User: The target is a DUF982 domain-containing protein from Hyphomicrobiales.

Target sequence: MSSKVSGIFHRPVVVQPGRIDRDRVVVSAADAARVLAREWRGDSAKRQRAIAACLDVVSGRKPPRHARSAFIDAARDARILIE

Starting minibinder: DEEEEDEDDEDEEEEEEEEELSPEDRLKNLLEAIEIILEIISDIIEQIKKSKNKKEKEKLIKKLNDFMQRNKEIFEEANKIIKEIAAAA

Folding the sequences together gives this model.
Amino acid sequence: MSSKVSGIFHRPVVVQPGRIDRDRVVVSAADAARVLAREWRGDSAKRQRAIAACLDVVSGRKPPRHARSAFIDAARDARILIE
Amino acid sequence: DEEEEDEDDEDEEEEEEEEELSPEDRLKNLLEAIEIILEIISDIIEQIKKSKNKKEKEKLIKKLNDFMQRNKEIFEEANKIIKEIAAAA
Repeated sequence: MSSKVSGIFHRPVVVQPGRIDRDRVVVSAADAARVLAREWRGDSAKRQRAIAACLDVVSGRKPPRHARSAFIDAARDARILIE
Repeated sequence: DEEEEDEDDEDEEEEEEEEELSPEDRLKNLLEAIEIILEIISDIIEQIKKSKNKKEKEKLIKKLNDFMQRNKEIFEEANKIIKEIAAAA
């Protein structure tokens, strides 16, 4: 049994990308990539960096905190981060 | 004056050691990345179909091409790992 779970964040990130009555608890780079791609409003350099970082983590090239940090930065920039 | 410079260089600036993943886990990760990129591509295609602005369409097509290229690179890496797994079996 593999004990390695690639892409899982050491601490979840909570965002509210759409409606105010729906939070998203983001627990992995794969989850973050999907939120960035399908639930994001607008586009920015930070959004694109976060997508790339998440894909690097999902593909196994970077540790999960790489995507988590970039995702938080993009979410704060987009003002959807729940702190 | 030229004082108070950043002399706080960490003398242990090694790249952080990453956990080793099995070939099967690496392949699983790459396949998931491919799936995510395909979802992104599908969404971009829908946006292109709905767009009425030529400049917007061109930006979307460029983005589509960028994701297609990224997917190609990941697929090539996945193929290498598939061969590793097949050779080990």

Where is the binding site?

Advisor: Two binder helices cover a mostly helical target patch, where hydrophobic A37, I51, L55 and V58 lie among charged R34, R38, D56 and R61. All structures and binding changes here are computed from predicted interfaces, not measured. Substitutions are made in the incumbent, the best binder so far, and carry forward only if the new design beats it.

User: Suppose E16->W, I36->L, R70->Y and E77->W are present. E16 has no steady contact; I36 touches target A30, A33 and R34, R70 target L55 and D56, and E77 target R61. Is this a poorer binder?

Advisor: Yes, it is predicted to be poorer. L36 keeps only target R34, Y70 meets target A52 and L55, and W77 grazes target S59. Losing the salt bridges to target D56 and R61 probably contributes.

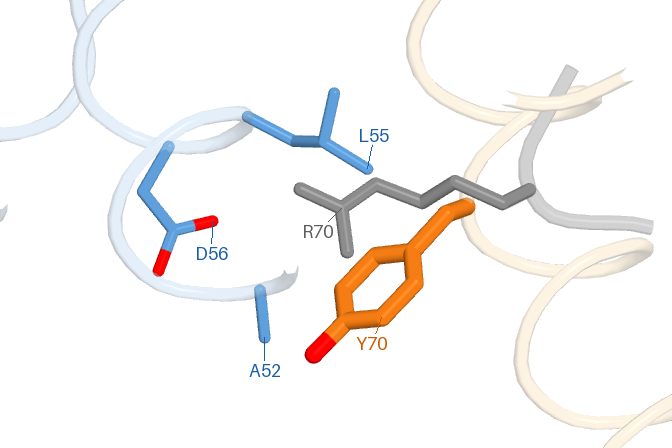
R70->Y beside target A52, L55 and D56, with the old side chain gray, the new one orange and target residues blue. Dashes in these pictures mark polar contacts in a single prediction; a bond that most other predictions lack is treated as absent in the text.

User: Is D8->L, D11->N, E15->D and I74->F better, worse or a tie? None of the old residues steadily touches the target.

Advisor: Far better in the prediction, and it becomes the incumbent. The pose shifts and F74, on the second helix, rests against target L55 and S59. The three loop positions stay unengaged, so the larger ring covering hydrophobic surface is the likeliest cause, though it is not isolated.

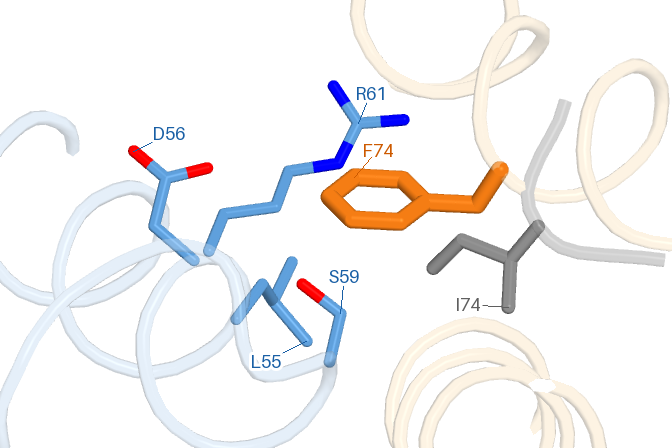
I74->F beside target L55, D56, S59 and R61.

User: Binder E73 now forms a salt bridge with target R61. Would you expect E73->S to loosen the hold?

Advisor: No, it tightens the modelled hold and is carried forward. S73 hydrogen-bonds to target R61. Binder E77 already pairs with that arginine, so a small hydroxyl may fit better than another carboxylate.

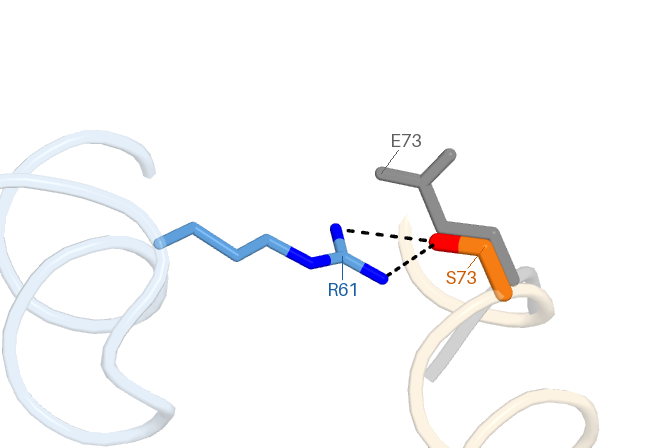
E73->S beside target R61.

User: Take I40->Q, K63->Y, S73->D and F74->Q. I40 touches target A37, K63 lies near target R47, S73 bonds to target R61, and F74 covers target L55, S59 and R61. Is binding poorer?

Advisor: Yes, predicted binding is far poorer. Q40 meets target I51, Y63 meets target Q48, Q74 hydrogen-bonds to target S59, and D73 disengages. Making two hydrophobic contacts polar plausibly hurts.

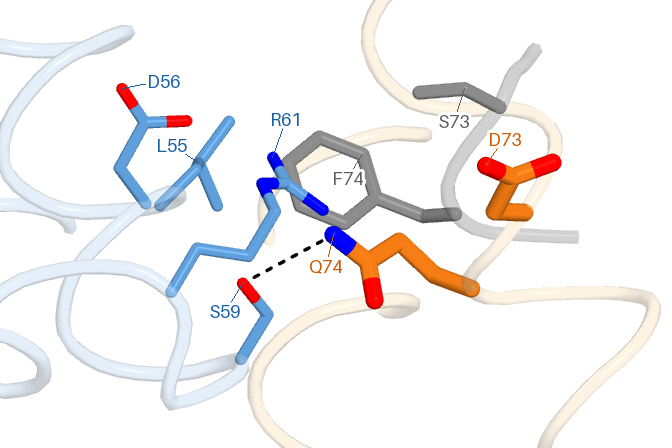
F74->Q and S73->D beside target L55, D56, S59 and R61.

User: How would you tag E14->Y, L21->E, N71->R and S73->V? E14 is unengaged, loop residue L21 touches target K4, N71 grazes target L55, and S73 bonds to target R61.

Advisor: Far worse, as computed. Y14 and R71 make no steady contact, E21 grazes target S6, and V73 only brushes target R61. The lost hydrogen bond and loop packing may both matter.

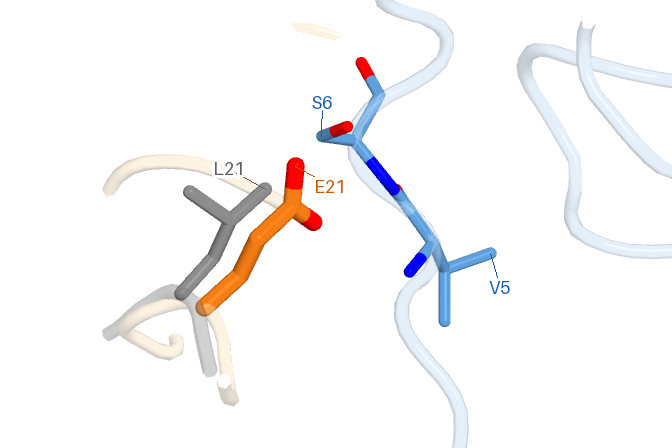
L21->E near target V5 and S6, with the old binder laid onto the new pose.

User: Do F74->I and A86->K loosen the hold? F74 covers target L55, S59 and R61, while A86 is unengaged.

Advisor: Yes, the predicted hold loosens. I74 reaches only target S59 and K86 stays unengaged, suggesting that isoleucine lacks the ring's reach.

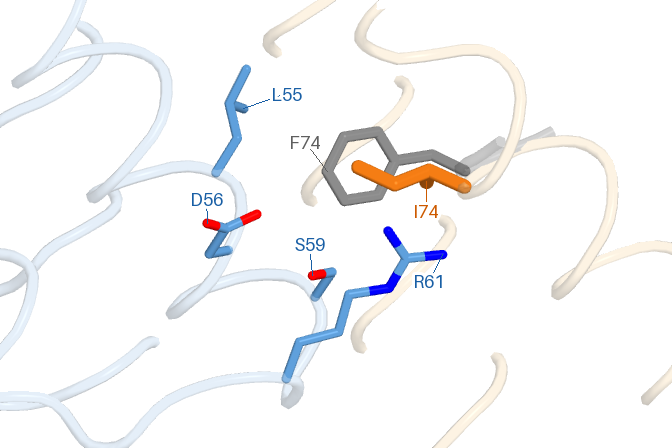
F74->I beside target L55, D56, S59 and R61.

User: Binder D43 grazes target R38, and binder E77 pairs with target R61. With D43->N and E77->D, is the binder poorer?

Advisor: No, it is predicted to be better, and becomes the incumbent. N43 hydrogen-bonds to the backbone of target A37, while D77 keeps the salt bridge. The shorter acid may suit target R61, or the amide may help; this design cannot separate them.

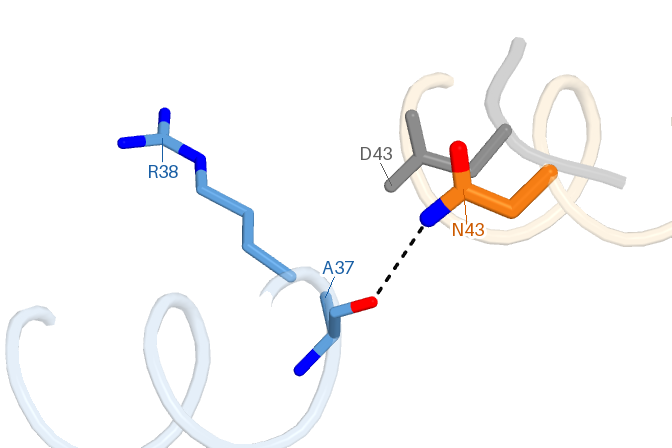
D43->N beside target A37 and R38.

User: Better, worse or tie for N29->E, L30->N, S73->T and D77->N? N29 touches target S59, L30 grazes it, and S73 and D77 hold target R61.

Advisor: Far worse, by prediction. E29 moves to target S6, N30 and N77 disengage, and T73 barely reaches target R61. Releasing that arginine is a likely cost.

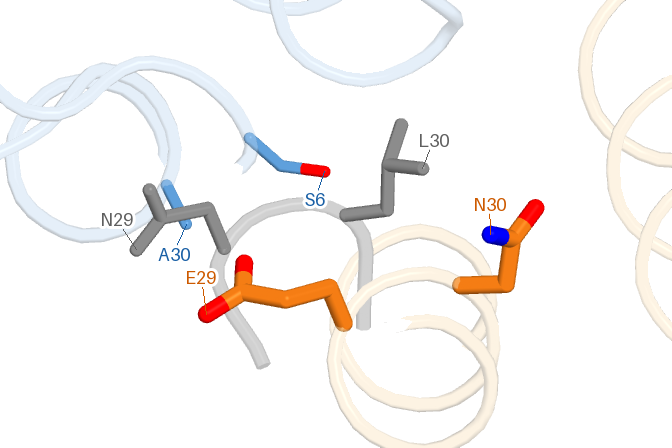
N29->E and L30->N near target S6 and A30, with the old binder laid onto the new pose.

User: Binder E39 forms a salt bridge with target R38. Would E39->L weaken the hold?

Advisor: No, the computed hold is about unchanged, so E39 stays. L39 lies against target R34, A37 and R38, and this packing may offset the lost charge pair.

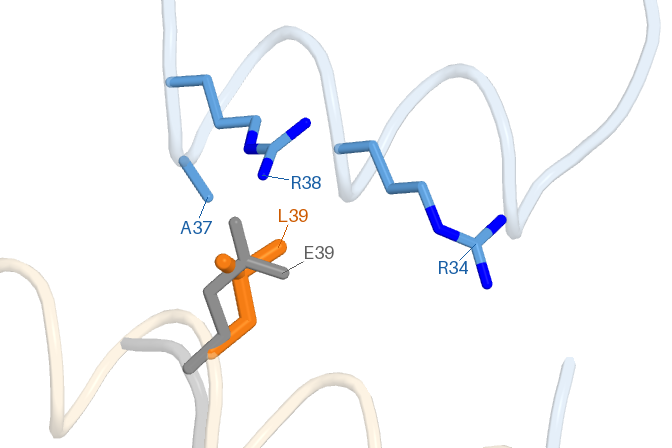
E39->L beside target R34, A37 and R38.

User: Suppose I36->L and N43->V are present. I36 touches target A33, R34 and L55, and N43 bonds to target A37. Does binding suffer?

Advisor: No, it is modelled as about as good, and the incumbent stays. L36 keeps those contacts and adds target A30 and V58, while V43 meets target R38. Contacts lost elsewhere as the pose shifts may cancel the gains.

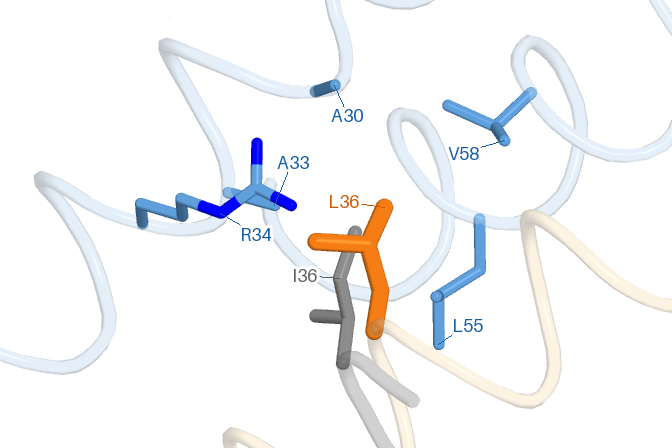
I36->L among target A30, A33, R34, L55 and V58.

User: Tag L30->W, A33->G, E35->A and I37->M. Binder A33 sits against target V58 and S59, and I37 against target L55; L30 grazes target S59, and E35 target R34.

Advisor: Predicted far worse. W30 and A35 make no steady contact, M37 keeps target L55, and G33 only brushes target L55 and V58. Glycine removes a packing methyl and may destabilize the helix, though any of the four could contribute.

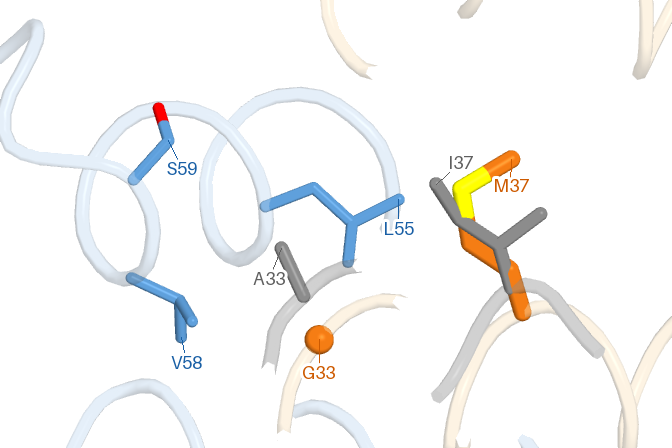
A33->G and I37->M beside target L55, V58 and S59.

User: Would A33->Y and F74->E loosen the hold? Binder A33 touches target V58 and S59, and F74 covers target L55, S59 and R61.

Advisor: Yes, the predicted hold is far looser. No reliable pose emerges, so the new contacts are unknown. Tyrosine may crowd a tight spot, and glutamate would put charge against a leucine.

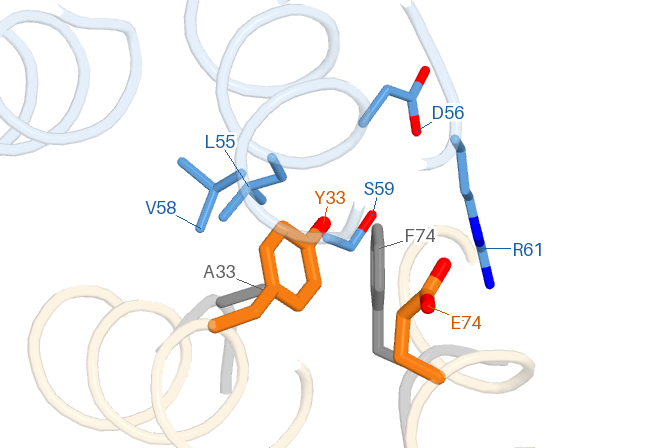
F74->E and A33->Y laid onto the earlier design's pose, near target L55, V58, S59 and R61.

User: Does I36->T alone make a poorer binder? I36 lies against target A33, R34 and L55.

Advisor: Yes, a far poorer one in the prediction. The pose shifts and T36 retains only target L55. Threonine is probably too small and polar for a space that isoleucine or leucine can fill.

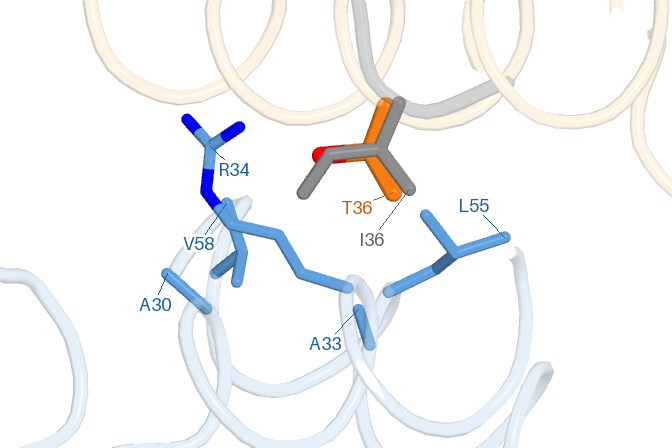
I36->T among target A30, A33, R34, L55 and V58.

User: Binder loop residue E18 brushes target K4. Is E18->L better, worse or a tie?

Advisor: A computed tie, so E18 stays. The pose shifts and L18 finds no steady partner, suggesting this position contributes little.

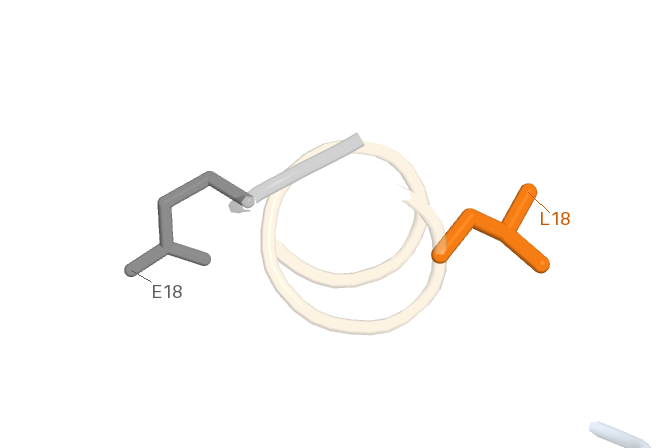
E18->L, with the old binder laid onto the new pose and no target residue close enough to draw.

User: Do N29->H, E35->W, E39->Q and F74->G weaken the grip? N29 touches target S59, E35 grazes target R34, E39 pairs with target R38, and F74 covers target L55, S59 and R61.

Advisor: Yes, the expected grip is far weaker, and the binder cannot be placed with confidence. Losing the F74 ring is a plausible cause, but there are no contacts to confirm it.

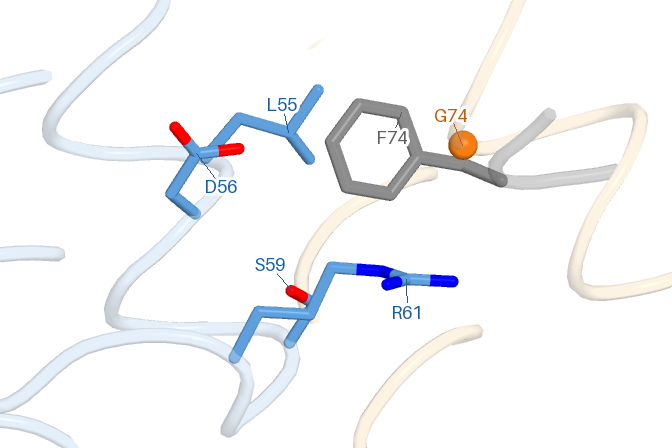
F74->G with target L55, D56, S59 and R61.

User: Consider L21->D, N29->T, L30->Y and D77->W. L21 touches target K4, N29 and more faintly L30 touch target S59, and D77 pairs with target R61. Is the binder poorer?

Advisor: Yes, far poorer as modelled. D21 hydrogen-bonds to the backbone of target K4 and V5, T29 and Y30 meet target V5, and W77 meets target S59. These gains apparently cannot repay the lost salt bridge and reduced packing by binder I36 and I40.

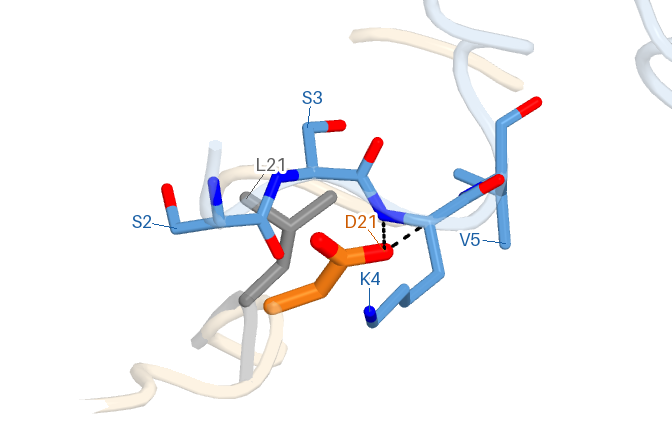
L21->D near target S2, S3, K4 and V5, with the old binder laid onto the new pose.

User: Which tag fits N43->V alone? N43 bonds to the backbone of target A37.

Advisor: A predicted tie, so N43 stays. V43 only skims target A37 and R38, so the hydrogen bond seems dispensable. This also suggests that I36->L is roughly neutral in the earlier pairing.

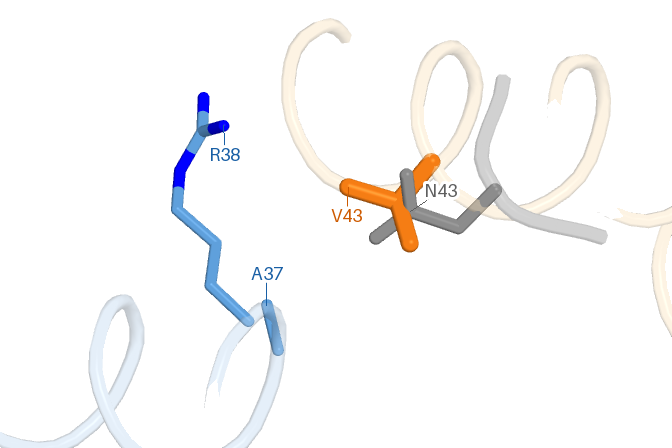
N43->V beside target A37 and R38.

User: Would you expect I37->Q and K63->S to loosen the hold? I37 touches target L55, and K63 pairs with target D43, close to the like-charged target R47.

Advisor: Yes, the computed hold loosens greatly. Q37 scarcely reaches target L55, and S63 only brushes target D43 and Q48. Lost hydrophobic packing, the lost salt bridge or both could explain it.

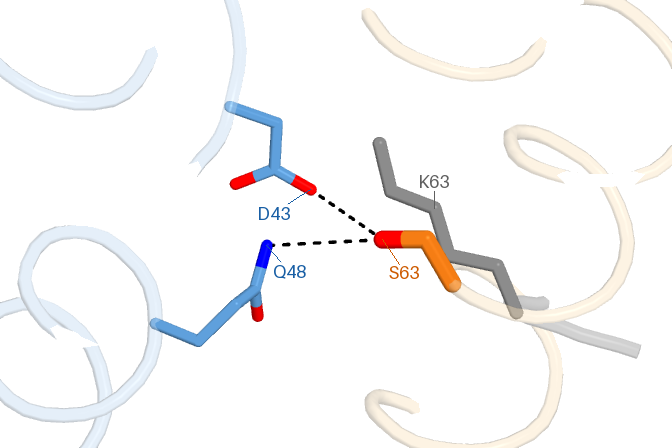
K63->S beside target D43 and Q48.

User: Which design is best overall?

Advisor: The incumbent carrying D8->L, D11->N, E15->D, D43->N, E73->S, I74->F and E77->D. It is predicted to bind far better than the start, with a confidently modelled interface.

Its sequence: DEEEEDELDENEEEDEEEEELSPEDRLKNLLEAIEIILEIISNIIEQIKKSKNKKEKEKLIKKLNDFMQRNKSFFEDANKIIKEIAAAA

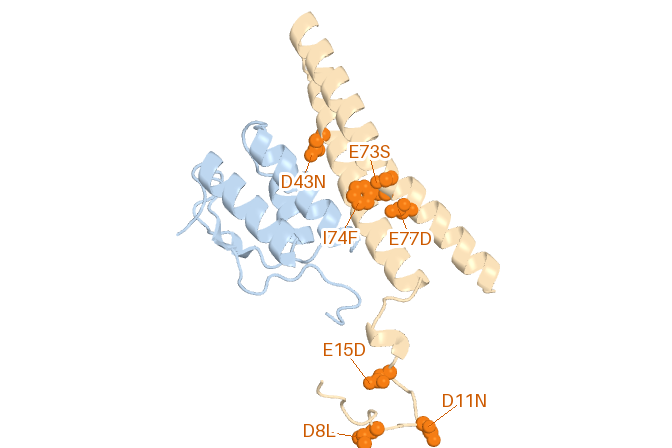
The final complex, with the target pale blue, the binder pale orange and side chains that differ from the start as orange spheres.

User: What does this target want from a binder?

Advisor: The predictions favor a hydrophobic core around target L55. On the binder's first helix, that means isoleucine or leucine at 36 and, judging from combined substitutions, a small A33 with nonpolar I37 and I40. On the second, they favor aromatic F74 across target L55, S59 and R61, with serine at 73 and an acid at 77 holding that arginine. Binder K63 may help by pairing with target D43.

Binder positions 18, 39 and 43 tolerate the hydrophobic replacements tried, without gain. The predictions disfavor a small polar residue at 36, and designs that remove the ring at 74, put glycine or tyrosine at 33, make 37 or 40 polar, or give up the bonds to target R61.